User: The target is a bacterial STAS/SEC14 domain-containing protein.

Target sequence: MTIHKLSFGEITILKPNLAEVIIGSHIEMDLQMVSEYHEFLLTHLDHPFNLLINKIHQYSYTFEAQQHLGTLPQINSMAVVAYNSVTENSTNSLIAIPRAMPWNIQLFKERKTALDWLESIAL

Starting nanobody, numbered sequentially along the chain: QVQLVESGGGLVQAGDSLRLSCAASGLTSNRYAMGWFRQAPGREREFVASIFVSNGYTYGTDSVKGRFAISRDNAKNTMYLQMNSLKPEDTAVYYCAARTISSPPLDYQYWGQGTQVTVSS

In silico complex, binder last:
Amino acid sequence: MTIHKLSFGEITILKPNLAEVIIGSHIEMDLQMVSEYHEFLLTHLDHPFNLLINKIHQYSYTFEAQQHLGTLPQINSMAVVAYNSVTENSTNSLIAIPRAMPWNIQLFKERKTALDWLESIAL
Amino acid sequence: QVQLVESGGGLVQAGDSLRLSCAASGLTSNRYAMGWFRQAPGREREFVASIFVSNGYTYGTDSVKGRFAISRDNAKNTMYLQMNSLKPEDTAVYYCAARTISSPPLDYQYWGQGTQVTVSS
Repeated sequence: MTIHKLSFGEITILKPNLAEVIIGSHIEMDLQMVSEYHEFLLTHLDHPFNLLINKIHQYSYTFEAQQHLGTLPQINSMAVVAYNSVTENSTNSLIAIPRAMPWNIQLFKERKTALDWLESIAL
Repeated sequence: QVQLVESGGGLVQAGDSLRLSCAASGLTSNRYAMGWFRQAPGREREFVASIFVSNGYTYGTDSVKGRFAISRDNAKNTMYLQMNSLKPEDTAVYYCAARTISSPPLDYQYWGQGTQVTVSS
């Protein structure tokens, strides 16, 4: 288990094909940060891989970043942990953006249940 | 139009160091990532390391972790690859590359001509 600090937060490699992502408080993710994020994932994980998006902190995306986020075909599934209704609603808005390839993504209120779901998925 | 020119390659002994340089022109904004790739004879080109122009953050492949360091001098528009503790398996042509941050990651659009690095045992 290795923790990596990036400009926007932390990524923890939990398994060769599973990472936990924590975006920092009050970060506005822009296209530069999304680009850094995606390149990090491709170079540090086996493909395909799953993501645990742990929304401990409040953060936002620029419009440009929203359009590019999560567009990697190497992402198999994403579990999002949302601890309140504001975060859940903002995540649902992000999910609703039309995309060429739909995400296999699910929201959870607890980290443990999110991990259990991801571990139940065959890669 | 982005142009990249590598220099600094050569023949060295195992355990030696080399510093590669990549002079860049035509970067019209800071919305680029720059990187180093290498290709050994009979093998596919592989990613080595990258640096983001706007904020200087870097990433590198595990095979060179702790031995190679990427950096950039903004004033000179020059990227560097410091290669330490070189091994014969590091023998390759090293390419400087650049991409816009909106492009797919690791899908670099601009390439230099390459510089040969040969590490003898």

All structures and binding effects here are inferred by computation, not measured. What does Arg99Thr in the binder's CDR3 do?

Advisor: This mutant ranks worse than the starting design, so Arg99 stays. A long, positive side chain becomes short and neutral, but neither design is placed reliably on the target, so contacts cannot explain the result.

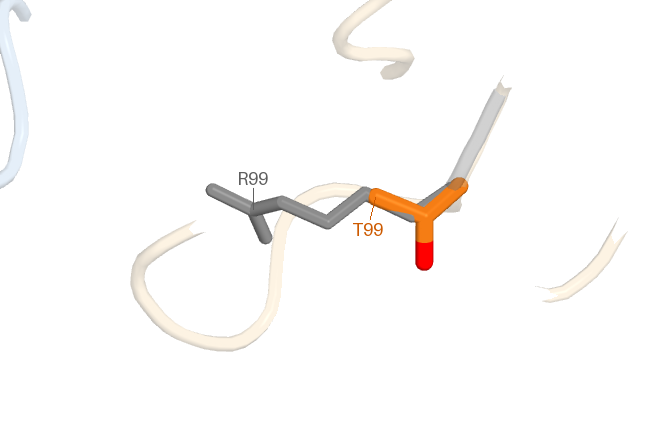
Arg99Thr, with the old binder laid onto the new pose: the old side chain is gray, the new one orange, and target residues, blue in close-ups, are too distant to appear here. Here and below, any dashes link polar atoms that lie close in one sampled model; the text goes by what most predictions agree on, which may be fewer bonds.

User: And Tyr59Gln, in CDR2?

Advisor: It also ranks worse, and the starting design remains the best so far. An aromatic ring gives way to a flexible amide, again with no dependable binding geometry to interpret.

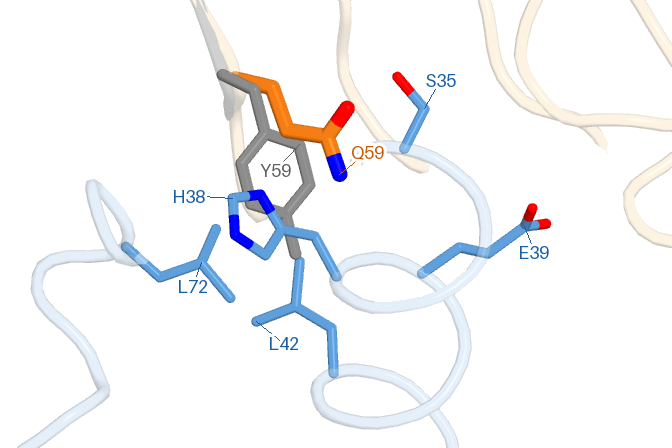
Tyr59Gln, with the old binder laid onto the new pose, beside target Ser35, His38, Glu39, Leu42 and Leu72.

User: What about Pro105Ala in CDR3?

Advisor: The swap is predicted to stabilize the complex greatly and is carried forward. The binder now takes a well-defined position, with Ala105 resting against the target's helical His38 and Glu39. Removing proline's backbone constraint may let the loop settle there, while a methyl group needs little room.

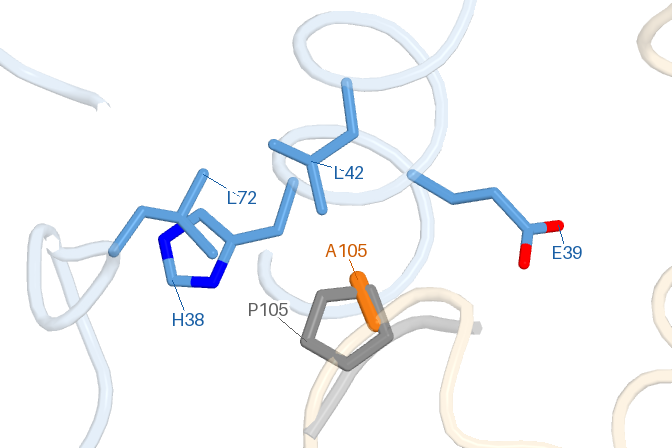
Pro105Ala with target His38, Glu39, Leu42 and Leu72.

User: How does Ser102Arg, in the same loop, compare?

Advisor: It ranks far worse than the best design so far and is dropped. Ser102 only grazes target Leu31 and His68, and with arginine the binder's placement becomes uncertain. A long, charged side chain may be hard to accommodate beside that leucine.

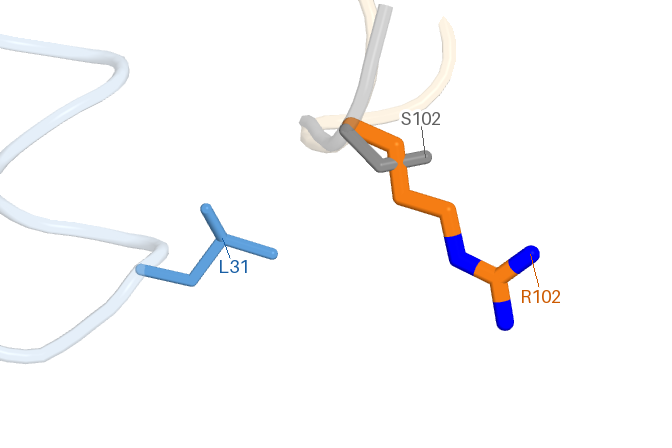
Ser102Arg laid onto the earlier design's pose, beside target Leu31.

User: What happens with Tyr57Ala in CDR2?

Advisor: This mutant ranks better, so Ala57 joins Ala105. The tyrosine lies against target Leu6 and Ser7, whereas alanine just brushes Glu36. The contacts alone do not explain the gain, though removing the ring might let CDR2 sit more comfortably.

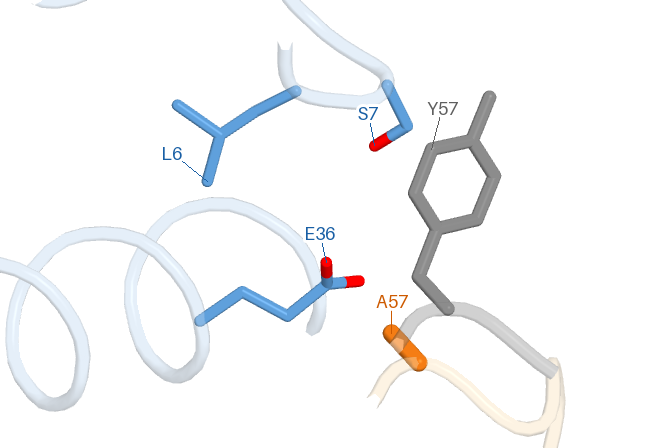
Tyr57Ala with target Leu6, Ser7 and Glu36.

User: And Tyr59Phe?

Advisor: It ranks about the same, and the best design so far keeps Tyr59. Both rings sit against target Leu6, Glu36 and Phe40, but phenylalanine lacks the hydroxyl and loses the hydrogen bond to Glu36. That bond appears to add little, perhaps because water is an equally good partner for the glutamate.

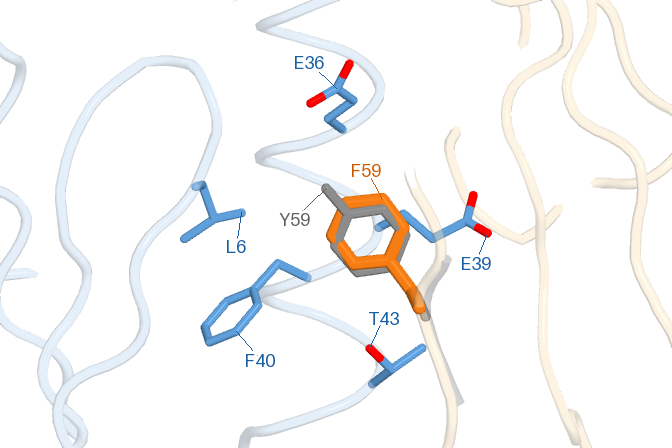
Tyr59Phe with target Leu6, Glu36, Glu39, Phe40 and Thr43.

User: What does Ser54Trp do in CDR2?

Advisor: It is predicted to destabilize the complex greatly, so Ser54 stays. Serine hydrogen-bonds to target Gln32, while tryptophan only leans against it. The backbone of binder Ile101 also loses its hydrogen bond to target Ser35, suggesting that the bulky, rigid ring disturbs the fit as far away as CDR3.

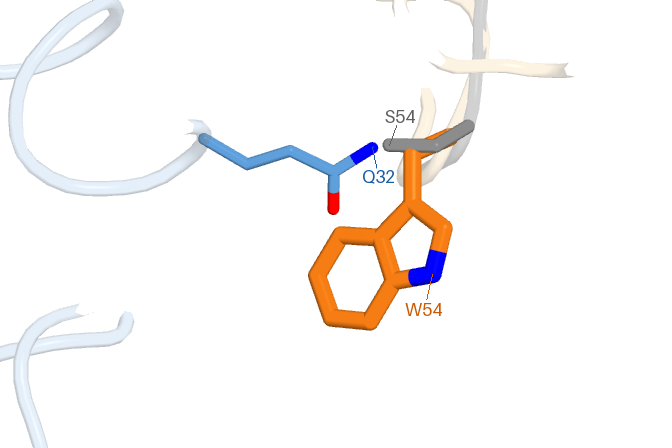
Ser54Trp with target Gln32.

User: How about Ser50Lys, also in CDR2?

Advisor: This mutant ranks far worse and is set aside. Ser50 makes only glancing contact with target Glu39. Lysine could in principle pair with that acid, yet the binder no longer has a reliable placement. The likely problem is too little room for a long side chain.

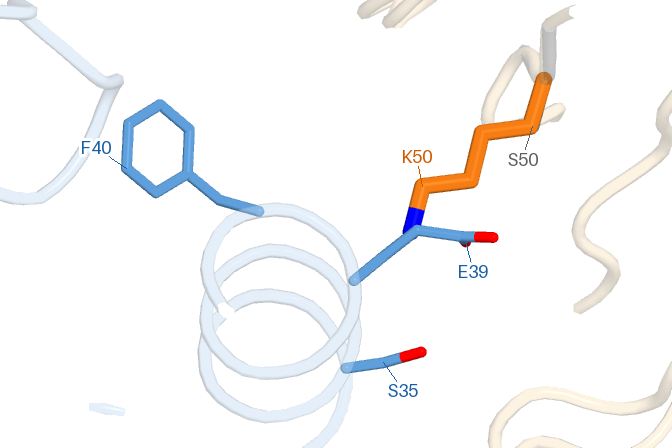
Ser50Lys laid onto the earlier design's pose, beside target Ser35, Glu39 and Phe40.

User: What is the effect of Phe52Ala in that loop?

Advisor: It ranks worse and is not kept. Phe52 lies across target Ser35, Glu36 and Glu39, while alanine meets only Gln32. Binder Ser54 loses its hydrogen bond to Gln32, and binder Asn55 and Tyr59 lose theirs to Glu36. New ones link binder Tyr59 to target Glu39, the Gly60 backbone to target His44, and Asp62 to target His4. Without the ring, the binder seems to shift into a less favorable arrangement.

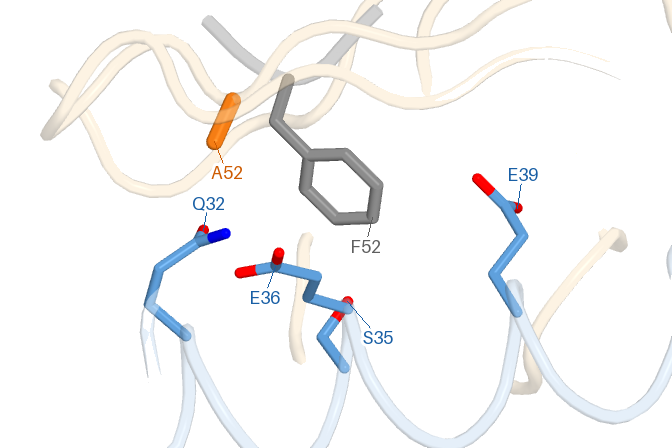
Phe52Ala with target Gln32, Ser35, Glu36 and Glu39.

User: And Phe52Val?

Advisor: A large destabilization is predicted, so Phe52 stays. The ring's contacts along the target helix give way to an uncertain binding geometry. Valine is hydrophobic, but probably too short to cover the same surface.

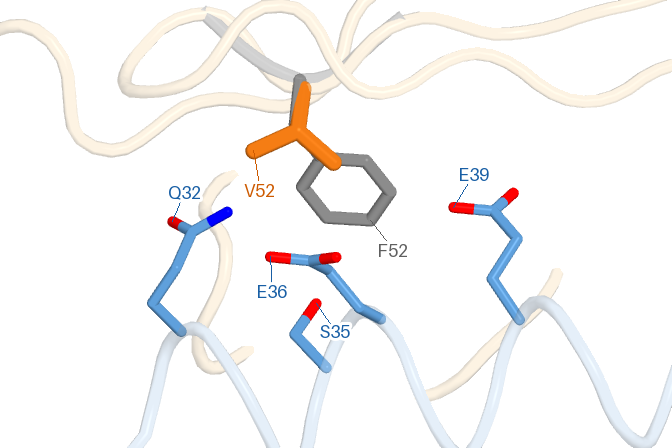
Phe52Val laid onto the earlier design's pose, beside target Gln32, Ser35, Glu36 and Glu39.

User: What about Phe52Lys?

Advisor: It too ranks far worse and is discarded. Although the phenylalanine touches target Glu36 and Glu39, a positive charge in its place yields no convincing complex. Shape appears to matter more here than complementary charge.

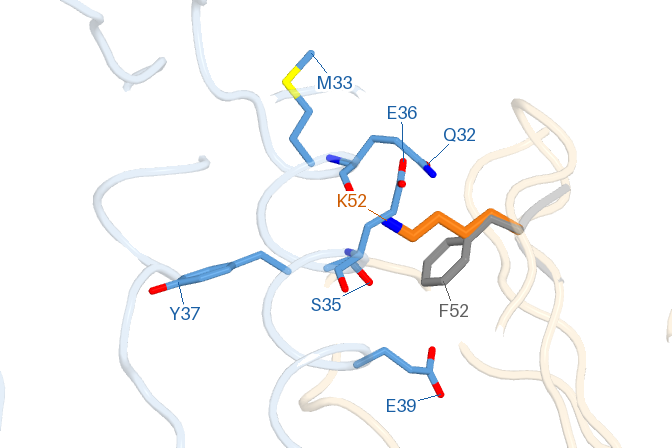
Phe52Lys laid onto the earlier design's pose, with target residues including Gln32, Ser35, Glu36 and Glu39.

User: How does Phe52Leu fare?

Advisor: It ranks far worse, leaving the best design so far unchanged. Leucine retains much of the hydrophobic bulk, but the binder's position is again unresolved. Together, these swaps suggest that a flat aromatic face suits this stretch of helix. The contacts do not settle why alanine is less harmful than the larger replacements.

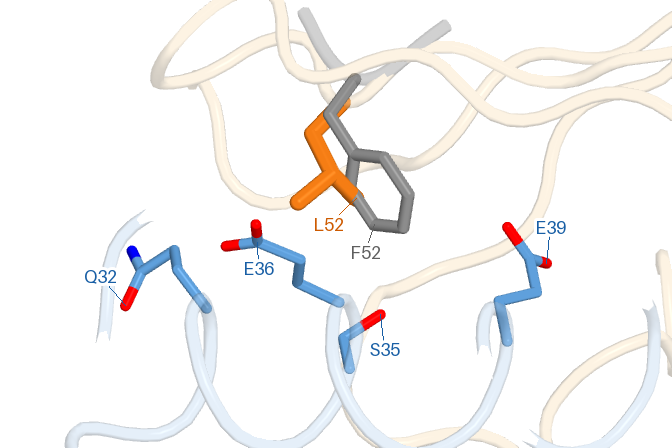
Phe52Leu with target Gln32, Ser35, Glu36 and Glu39.

User: What happens with Ser54Arg?

Advisor: The swap is predicted to stabilize the complex and is kept alongside Ala57 and Ala105. In place of serine's hydrogen bond to target Gln32, arginine lies along that residue and forms a salt bridge with Asp30, in a target loop. Binder Asn55 also gains a hydrogen bond to Gln32. Unlike tryptophan, arginine is flexible and charged, which probably lets it reach the acid without upsetting the fit.

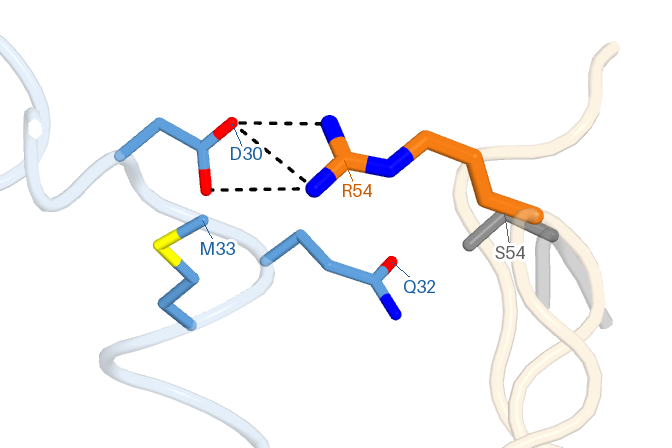
Ser54Arg with target Asp30, Gln32 and Met33.

User: And Tyr59Ile?

Advisor: This mutant ranks better and becomes the best design so far. Isoleucine gives up tyrosine's contact with target Leu6 and its hydrogen bond to Glu36, but nestles against Glu36, Glu39, Phe40 and Thr43. New hydrogen bonds join binder Arg54 to target Gln32, the Gly60 backbone to target His44, and the Leu106 backbone to target Glu39, although binder Ile101 loses its packing against target Ser35. A compact hydrophobic side chain may let the binder sit closer to the helix than either aromatic ring does.

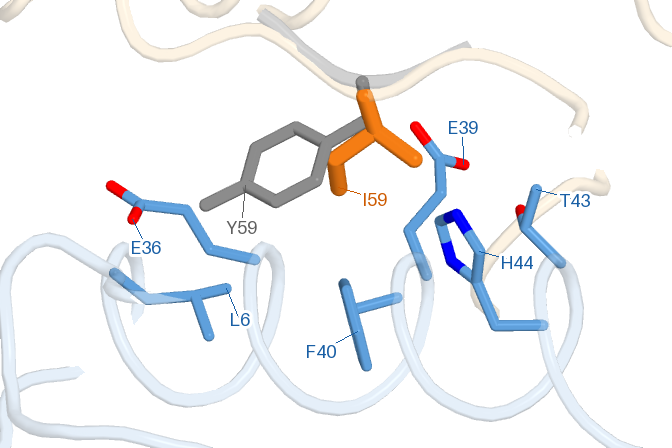
Tyr59Ile with target Leu6, Glu36, Glu39, Phe40, Thr43 and His44.

User: What does Ile59His do?

Advisor: It is predicted to destabilize the complex, so Ile59 stays. Of isoleucine's target partners, histidine keeps only Phe40. Binder framework residue Phe47 gains contact with target Glu39, but that glutamate loses its hydrogen bond to the binder's Leu106 backbone and its packing with binder Tyr108. The flat, polar ring probably fills this spot less well than a branched hydrocarbon.

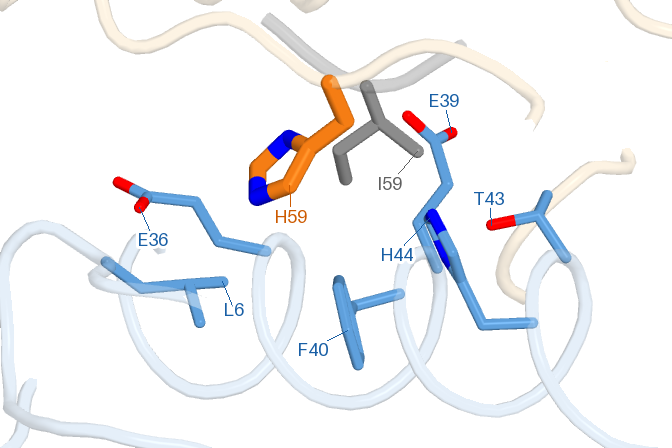
Ile59His with target Leu6, Glu36, Glu39, Phe40, Thr43 and His44.

User: How about Ser50Tyr?

Advisor: It ranks far worse and is not adopted. In the best design so far, Ser50 hydrogen-bonds to target Glu39; with tyrosine, no trustworthy placement emerges. As with lysine, crowding is a plausible cause.

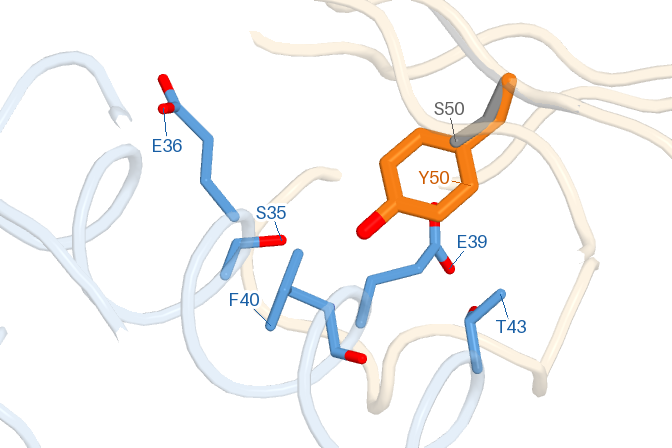
Ser50Tyr laid onto the earlier design's pose, beside target Ser35, Glu36, Glu39, Phe40 and Thr43.

User: Which design is best overall?

Advisor: Ser54Arg+Tyr57Ala+Tyr59Ile+Pro105Ala, which ranks far better than the start and has a confidently predicted interface.

Its sequence: QVQLVESGGGLVQAGDSLRLSCAASGLTSNRYAMGWFRQAPGREREFVASIFVRNGATIGTDSVKGRFAISRDNAKNTMYLQMNSLKPEDTAVYYCAARTISSPALDYQYWGQGTQVTVSS

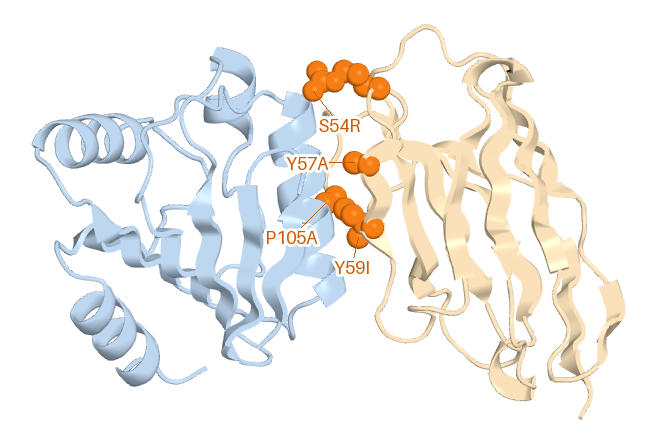
The whole final complex, with the target pale blue, the binder pale orange and the side chains that differ from the start as orange spheres.

User: What does this target want from a binder?

Advisor: The predictions favor covering the target's helical surface from Leu31 to His44 with close-fitting side chains, while giving its acids polar or positive partners.

In CDR2, that means a small serine at 50 bonding to target Glu39, an aromatic ring at 52 over Gln32, Ser35 and Glu36, and a flexible, positive arginine at 54 reaching Asp30. Alanine is preferred to tyrosine at 57, and a branched hydrophobic isoleucine at 59 suits the patch around target Phe40 and Thr43.

In CDR3, the predictions favor serine over arginine at 102, alanine over proline at 105, and keeping Arg99, which in the final model hydrogen-bonds to target Ser35 and forms a salt bridge with Glu39. Binder Leu106 and Tyr108 converge on that same glutamate, Ile101 sits against target Leu31 and Gln32, and Arg31 in CDR1 pairs with target Glu64, though no swap tests these four positions.

The predictions argue against large side chains at 50, tryptophan at 54, histidine at 59 and losing the ring at 52. Added positive charge appears to help only where the side chain also fits: it is favored at 54, but not at 50 or 52, despite the glutamates nearby.